Tuning a minibinder against a bacterial phosphotyrosine protein phosphatase

The surface this binder covers runs from the end of a strand, along a loop with two acidic side chains, and onto one face of a helix. It belongs to a phosphotyrosine protein phosphatase from Gammaproteobacteria, and the 78-residue minibinder meets it with two helices and the loop between them. All structures and binding effects described here are computed, not measured.

The target sequence: MRNIIFICSRNQWRSPTGESVWRNHTDLNVRSAGTSPKAKRTVNHKDIIWADVIFVMEEKHKNRLKAQFGKLLEYKDIQVLDIPDEYKYMDDELVKIMQHSVSDYLKL

The starting binder: SLEQLLRRNARNGLFMSDERIVRNMEGIVRKAGKKGGKRILRILQKILAEYRNQGEEENAKMIRVLKIQIDTAKRVLD

The predicted pose of the binder on its target:
Amino acid sequence: MRNIIFICSRNQWRSPTGESVWRNHTDLNVRSAGTSPKAKRTVNHKDIIWADVIFVMEEKHKNRLKAQFGKLLEYKDIQVLDIPDEYKYMDDELVKIMQHSVSDYLKL
Amino acid sequence: SLEQLLRRNARNGLFMSDERIVRNMEGIVRKAGKKGGKRILRILQKILAEYRNQGEEENAKMIRVLKIQIDTAKRVLD
């Protein structure tokens, strides 16, 4: 079982879609969170410790995590999906990108 | 690196509408400015040439996405 977390800014559309696409996979435990203190659920230190792979939507999210969590991230596997902030929750294009990008990286 | 970002962006484009591919590339080039946009264009042209060399028929979808991206970048820089 691998622990994966999807992170965007507000935890409203992109990261919850990643969670929903993957939540029922038998080999994965899945969370989502946002980098903003105003997010639906804000990422915390427990999430960082828990995660085996951190999928962020954009480079800016990776930079925010590094600024906030510092050395806690030094050996963490952080993958930037490069998914723009143009999708609502469960958008068909977003679902396809989430399926292919994540399964390709995790070799599923 | 910028090249790795552009390679991922092109692969994501396989699942986007043409309109979304265009808007996404417009945003990337506008954020990069004129000098950064010219660098992006050179990298995209390099990636396109690689896919053509590997096989135009088998890479037709990737080649199509990259052509849309290159045309978009040229237009924004114009």

On the binder's first helix, Arg8 hydrogen bonds to the backbone of target Val80 and forms a salt bridge with Asp82, while Asn12 and Phe15 meet the target on the following turns. In the binder's loop, Met16 rests on target Ile97, and the backbone of Ser17 hydrogen bonds to target Glu93. From the second helix, Arg20 and Arg23 reach target Glu86. Each trial makes one swap in the running best, which at first is this starting binder.

Following Met16Gln in trial 1, the binder is predicted to bind about as strongly as before. Glutamine keeps this loop position against target Ile97, and its amide adds a hydrogen bond to target Tyr87. The new bond may only repay the cost of taking a polar group out of water. Methionine stays.

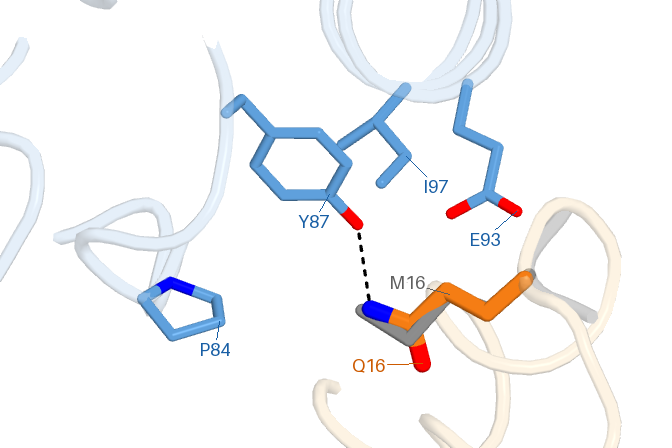
Met16Gln beside target Pro84, Tyr87, Glu93 and Ile97, with the old side chain in gray, the new one in orange and target residues in blue. In every panel, a dashed line is a polar contact in that particular model; only those that persist from model to model count as bonds in the text.

In trial 2, Arg20His weakens predicted binding. The arginine lies against target Glu86 and Tyr87, hydrogen bonds to the Glu86 backbone, and forms salt bridges with Glu86 and Glu93. The histidine variant cannot be placed reliably, but a shorter, mostly uncharged side chain would probably struggle to span those two acids.

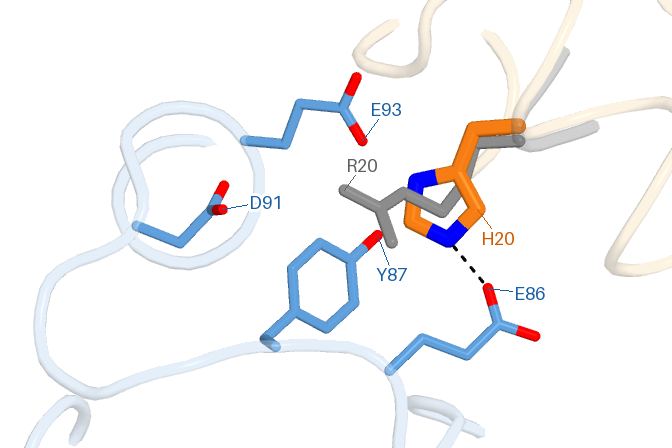
Arg20His with target Glu86, Tyr87, Asp91 and Glu93.

Carrying Asn12Leu in trial 3, the binder forms a modelled interaction far weaker than that of the running best. The asparagine hydrogen bonds to the backbone of target Leu81 and Asp82, and also to Ser101. Leucine is similar in size, but its side chain cannot make hydrogen bonds. That likely explains the loss, although the variant's pose is uncertain.

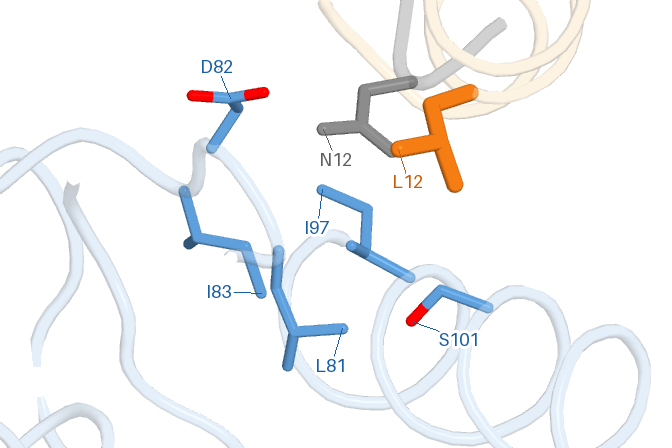
Asn12Leu among target Leu81, Asp82, Ile83, Ile97 and Ser101.

For trial 4, consider Arg20Glu. Relative to the running best, predicted affinity is sharply lowered. No dependable structure emerges, but the swap puts a negative charge where arginine pairs with target Glu86 and Glu93. Repulsion would plausibly cost more than simply losing the attraction, which fits glutamate faring worse than histidine.

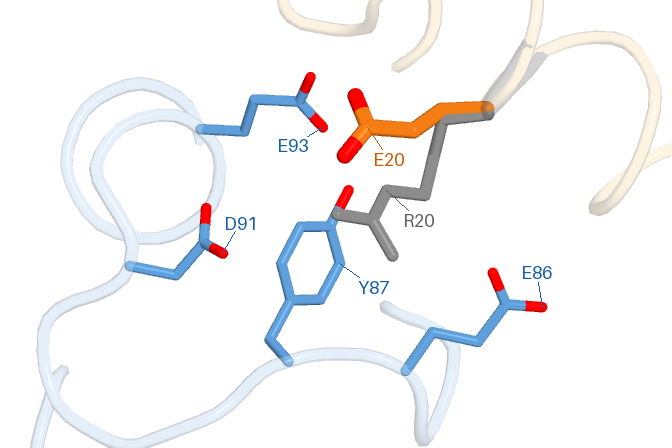
Arg20Glu laid onto the earlier design's pose, near target Glu86, Tyr87, Asp91 and Glu93.

Phe15Gln, in trial 5, is expected to lower affinity for the target greatly. The phenylalanine ring sits against Lys96, Ile97 and His100 on the target helix, where a lysine's carbon chain, a branched hydrocarbon and another ring can all offer packing surface. The model leaves glutamine's placement unresolved, and a flexible polar side chain is presumably a poor substitute for that broad, flat face.

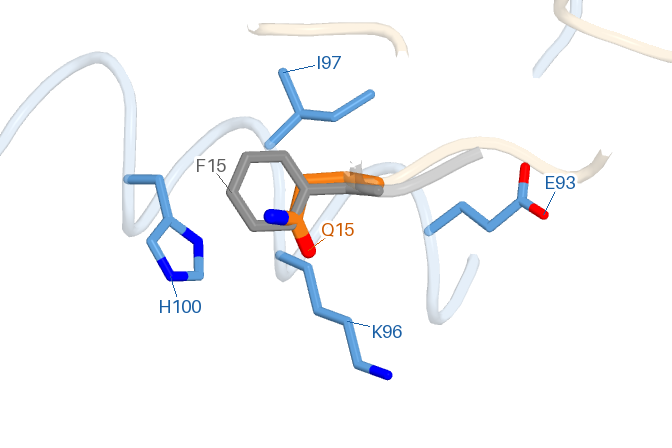
Phe15Gln with target Glu93, Lys96, Ile97 and His100.

Given Asn12Glu in trial 6, the model would expect much diminished binding, and it offers no trustworthy pose. Unlike asparagine, a charged glutamate side chain cannot donate hydrogen bonds to the target backbone at Leu81 and Asp82. It would also bring a negative charge close to Asp82, so polarity alone seems insufficient here.

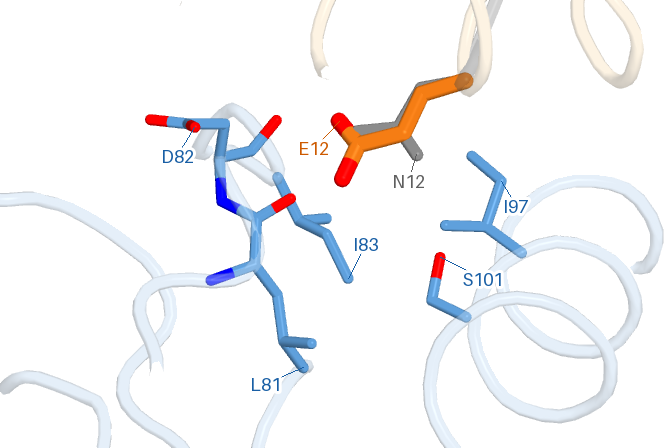
Asn12Glu overlaid on the earlier design's pose, with target Leu81, Asp82, Ile83, Ile97 and Ser101.

Following Phe15Tyr in trial 7, computed binding is about as strong as before. Tyrosine lies against the same target residues as phenylalanine: Lys96, Ile97 and His100. Set beside the glutamine result, this suggests that the ring does the work and the added hydroxyl contributes little. The running best keeps phenylalanine.

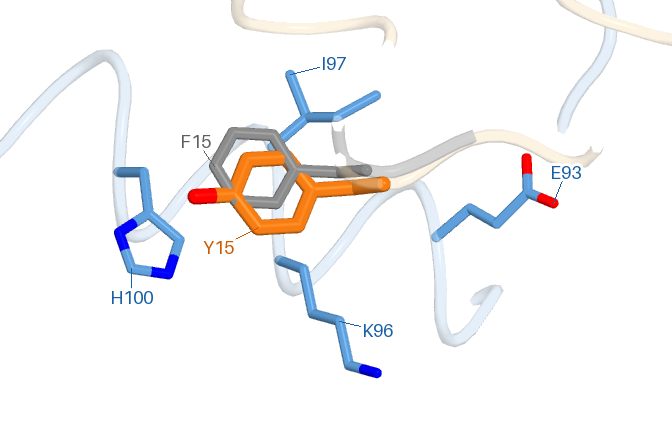
Phe15Tyr beside target Glu93, Lys96, Ile97 and His100.

In trial 8, Asn9Val greatly improves predicted binding. The asparagine, on the binder's first helix, only grazes target Asp82, whereas valine packs against it. Elsewhere, Asn24 on the binder's second helix gains a contact with target Pro84. A compact nonpolar side chain may let the binder settle more closely along the target loop, though the contributions of the two contacts cannot be separated. This variant becomes the running best.

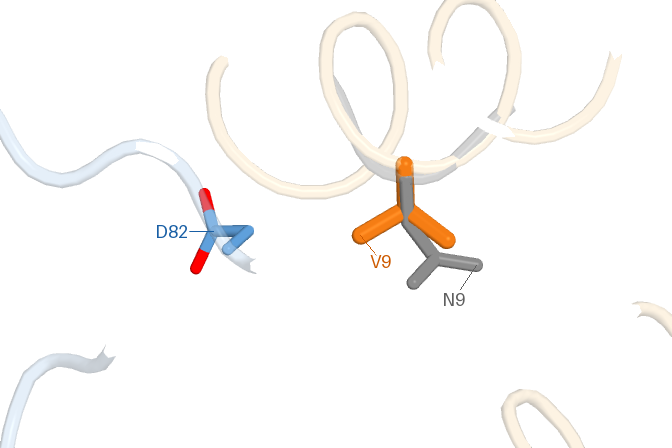
Asn9Val next to target Asp82.

Carrying Arg23Lys in trial 9, the binder forms a predicted interaction that roughly matches that of the running best. In the Val9 design, Arg23 only brushes target Glu86. Lysine keeps the positive charge, lies against Glu86 and forms a salt bridge with it. The closer contact brings no clear benefit, perhaps because water competes for both charges, and arginine stays.

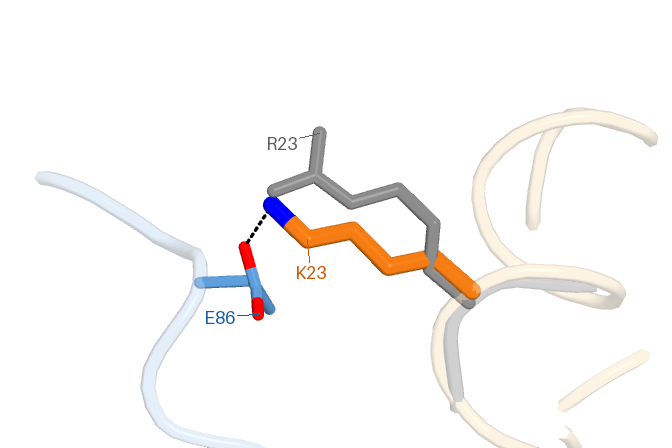
Arg23Lys next to target Glu86.

Consider Met16Trp in trial 10. Computed affinity falls far below that of the running best, in which the methionine now touches target Pro84 as well as Ile97. The tryptophan variant has no reliable pose, but its large, rigid ring system may not fit a space that suits a slender chain.

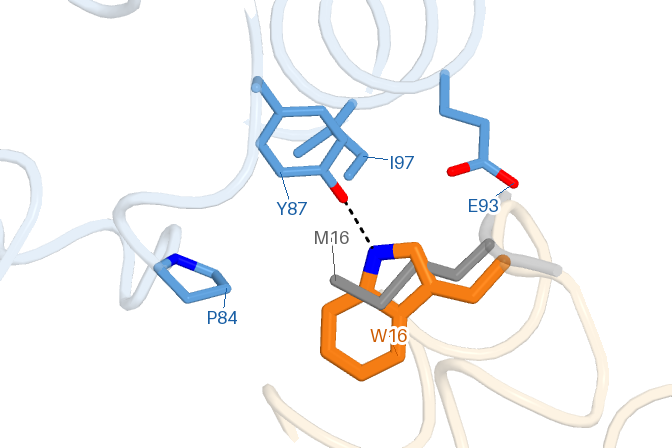
Met16Trp among target Pro84, Tyr87, Glu93 and Ile97.

Trial 11 repeats Met16Gln, now alongside Val9, and the swap is expected to lower affinity. Glutamine again touches target Ile97 and hydrogen bonds to Tyr87, but it lacks methionine's contact with Pro84. Binder Asn24 also leaves Pro84, and binder Arg20 loses a salt bridge that it makes with target Asp91 in the running best. A swap that is neutral in trial 1 is costly here, probably because there is now a closer fit to disturb.

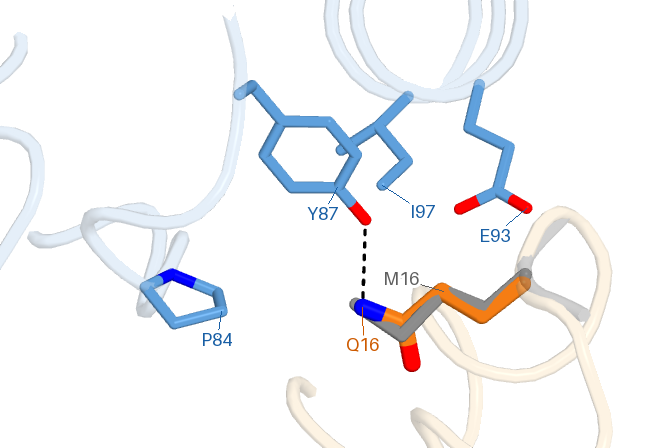
Met16Gln with target Pro84, Tyr87, Glu93 and Ile97.

Given Met16Arg in trial 12, the model expects diminished binding. Arginine preserves the packing against target Pro84 and Ile97, and adds hydrogen bonds to Tyr87 and the Asp82 backbone, so its own contacts do not explain the decline. The cost may come from partly burying a charge, or from binder Asn24 again losing touch with Pro84.

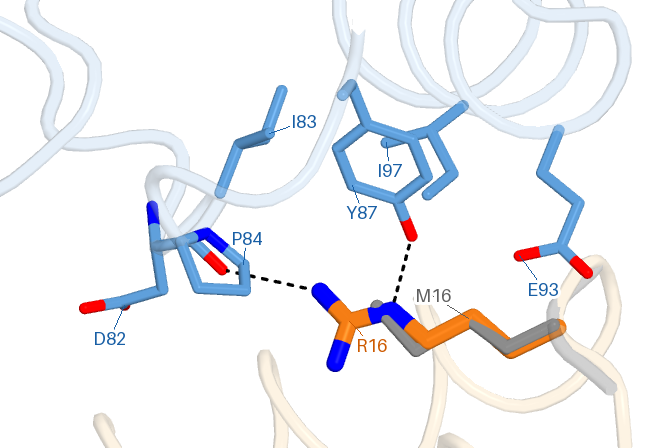
Met16Arg with target Asp82, Ile83, Pro84, Tyr87, Glu93 and Ile97.

Following Met16Val in trial 13, the binder is predicted to bind far more weakly. Valine keeps the contact with target Ile97 but trades Pro84 for Glu93, and binder Asn24 loses Pro84 too. This short, branched side chain seems unable to bridge the target's loop and helix as methionine does.

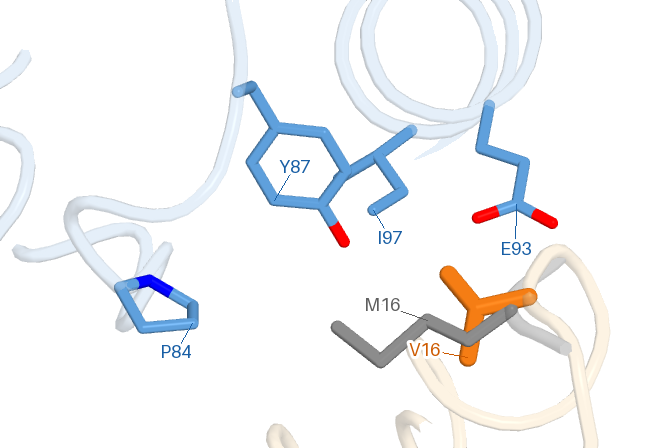
Met16Val beside target Pro84, Tyr87, Glu93 and Ile97.

In trial 14, Phe15Leu severely weakens modelled binding. The variant cannot be positioned with confidence, so what remains of the packing against target Lys96, Ile97 and His100 is unknown. With tyrosine tolerated and both leucine and glutamine costly, this patch appears to want an aromatic ring rather than just any hydrophobic group.

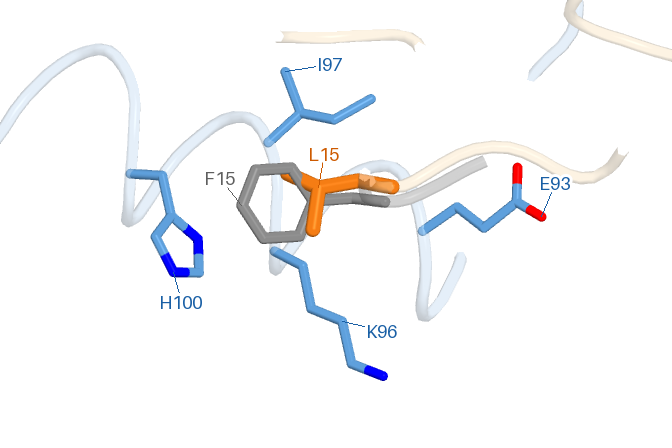
Phe15Leu with target Glu93, Lys96, Ile97 and His100.

Carrying Met16Leu in trial 15, the binder has a computed interaction much weaker than that of the running best. Leucine resembles methionine in size and hydrophobicity, and there is no dependable pose to explain so large a drop. One possibility is that its branch fits poorly where methionine reaches target Pro84 and Ile97.

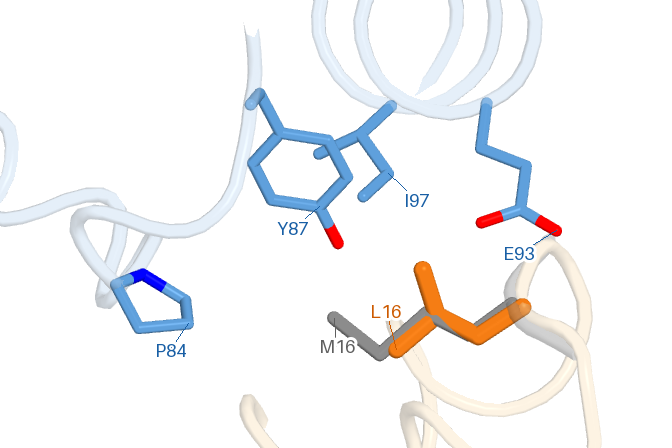
Met16Leu among target Pro84, Tyr87, Glu93 and Ile97.

For trial 16, consider Asn12Glu again, this time with Val9 present. Predicted affinity is greatly lowered. In the running best, the asparagine touches target Ile97 in addition to bonding with Ser101 and the backbone of Leu81 and Asp82. Glutamate's placement remains uncertain, and the change at position 9 apparently does not make up for losing the amide.

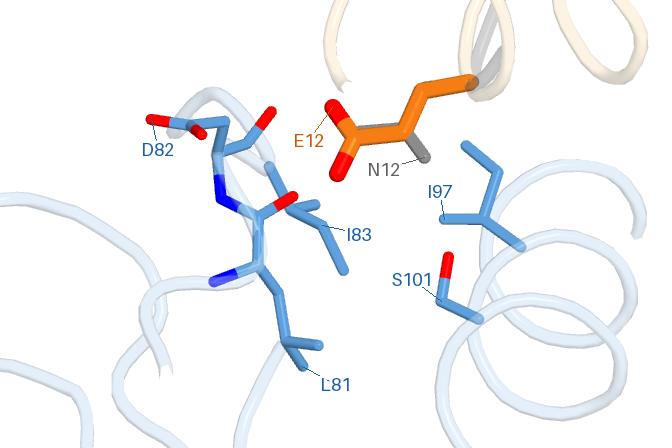
Asn12Glu laid onto the earlier design's pose, beside target Leu81, Asp82, Ile83, Ile97 and Ser101.

Leu5Lys, in trial 17, is expected to raise affinity by a large margin. The leucine, early in the binder's first helix, makes only glancing contact with target Asp82, while lysine forms a salt bridge with it. The gain likely comes from giving this acid another positive partner alongside binder Arg8. The swap is carried into the running best.

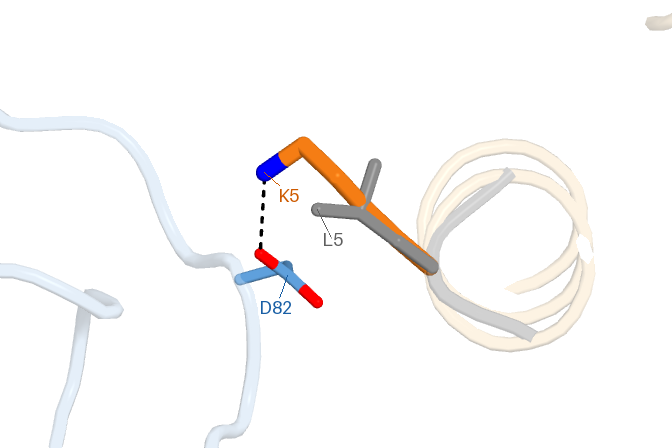
Leu5Lys next to target Asp82.

The best design overall combines Asn9Val and Leu5Lys, and it is predicted to bind far more strongly than the start, with a confidently modelled interface.

Its sequence: SLEQKLRRVARNGLFMSDERIVRNMEGIVRKAGKKGGKRILRILQKILAEYRNQGEEENAKMIRVLKIQIDTAKRVLD

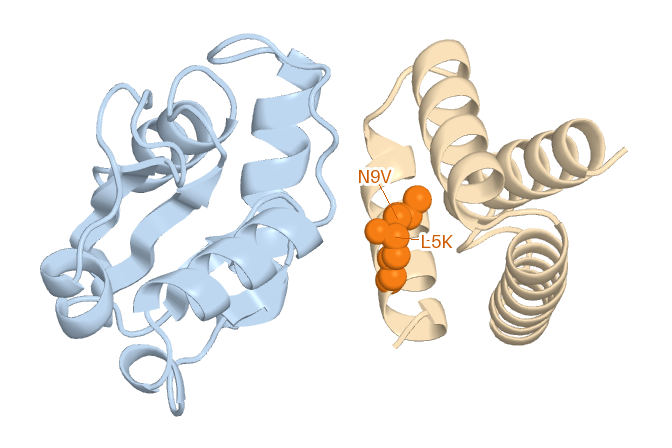
The whole final complex, with the target in pale blue, the binder in pale orange, and the side chains changed by Leu5Lys and Asn9Val as orange spheres.

The predictions favor a binder that surrounds target Asp82, with positive side chains at binder positions 5 and 8 and a compact valine at 9. They favor asparagine at 12 to hydrogen bond with the target backbone, and an aromatic ring at 15, either phenylalanine or tyrosine, to cover the target helix. At 16 they prefer a flexible, unbranched methionine spanning target Pro84 and Ile97, with binder Asn24 also resting on Pro84. Arginine at 20 suits the acidic patch around target Glu86 and Glu93, while 23 accepts arginine or lysine.

The same predictions argue against glutamate or leucine at 12, glutamate or histidine at 20, and losing the ring at 15. With Val9 in place, they also disfavor bulky, branched or polar replacements at 16, even those that add hydrogen bonds.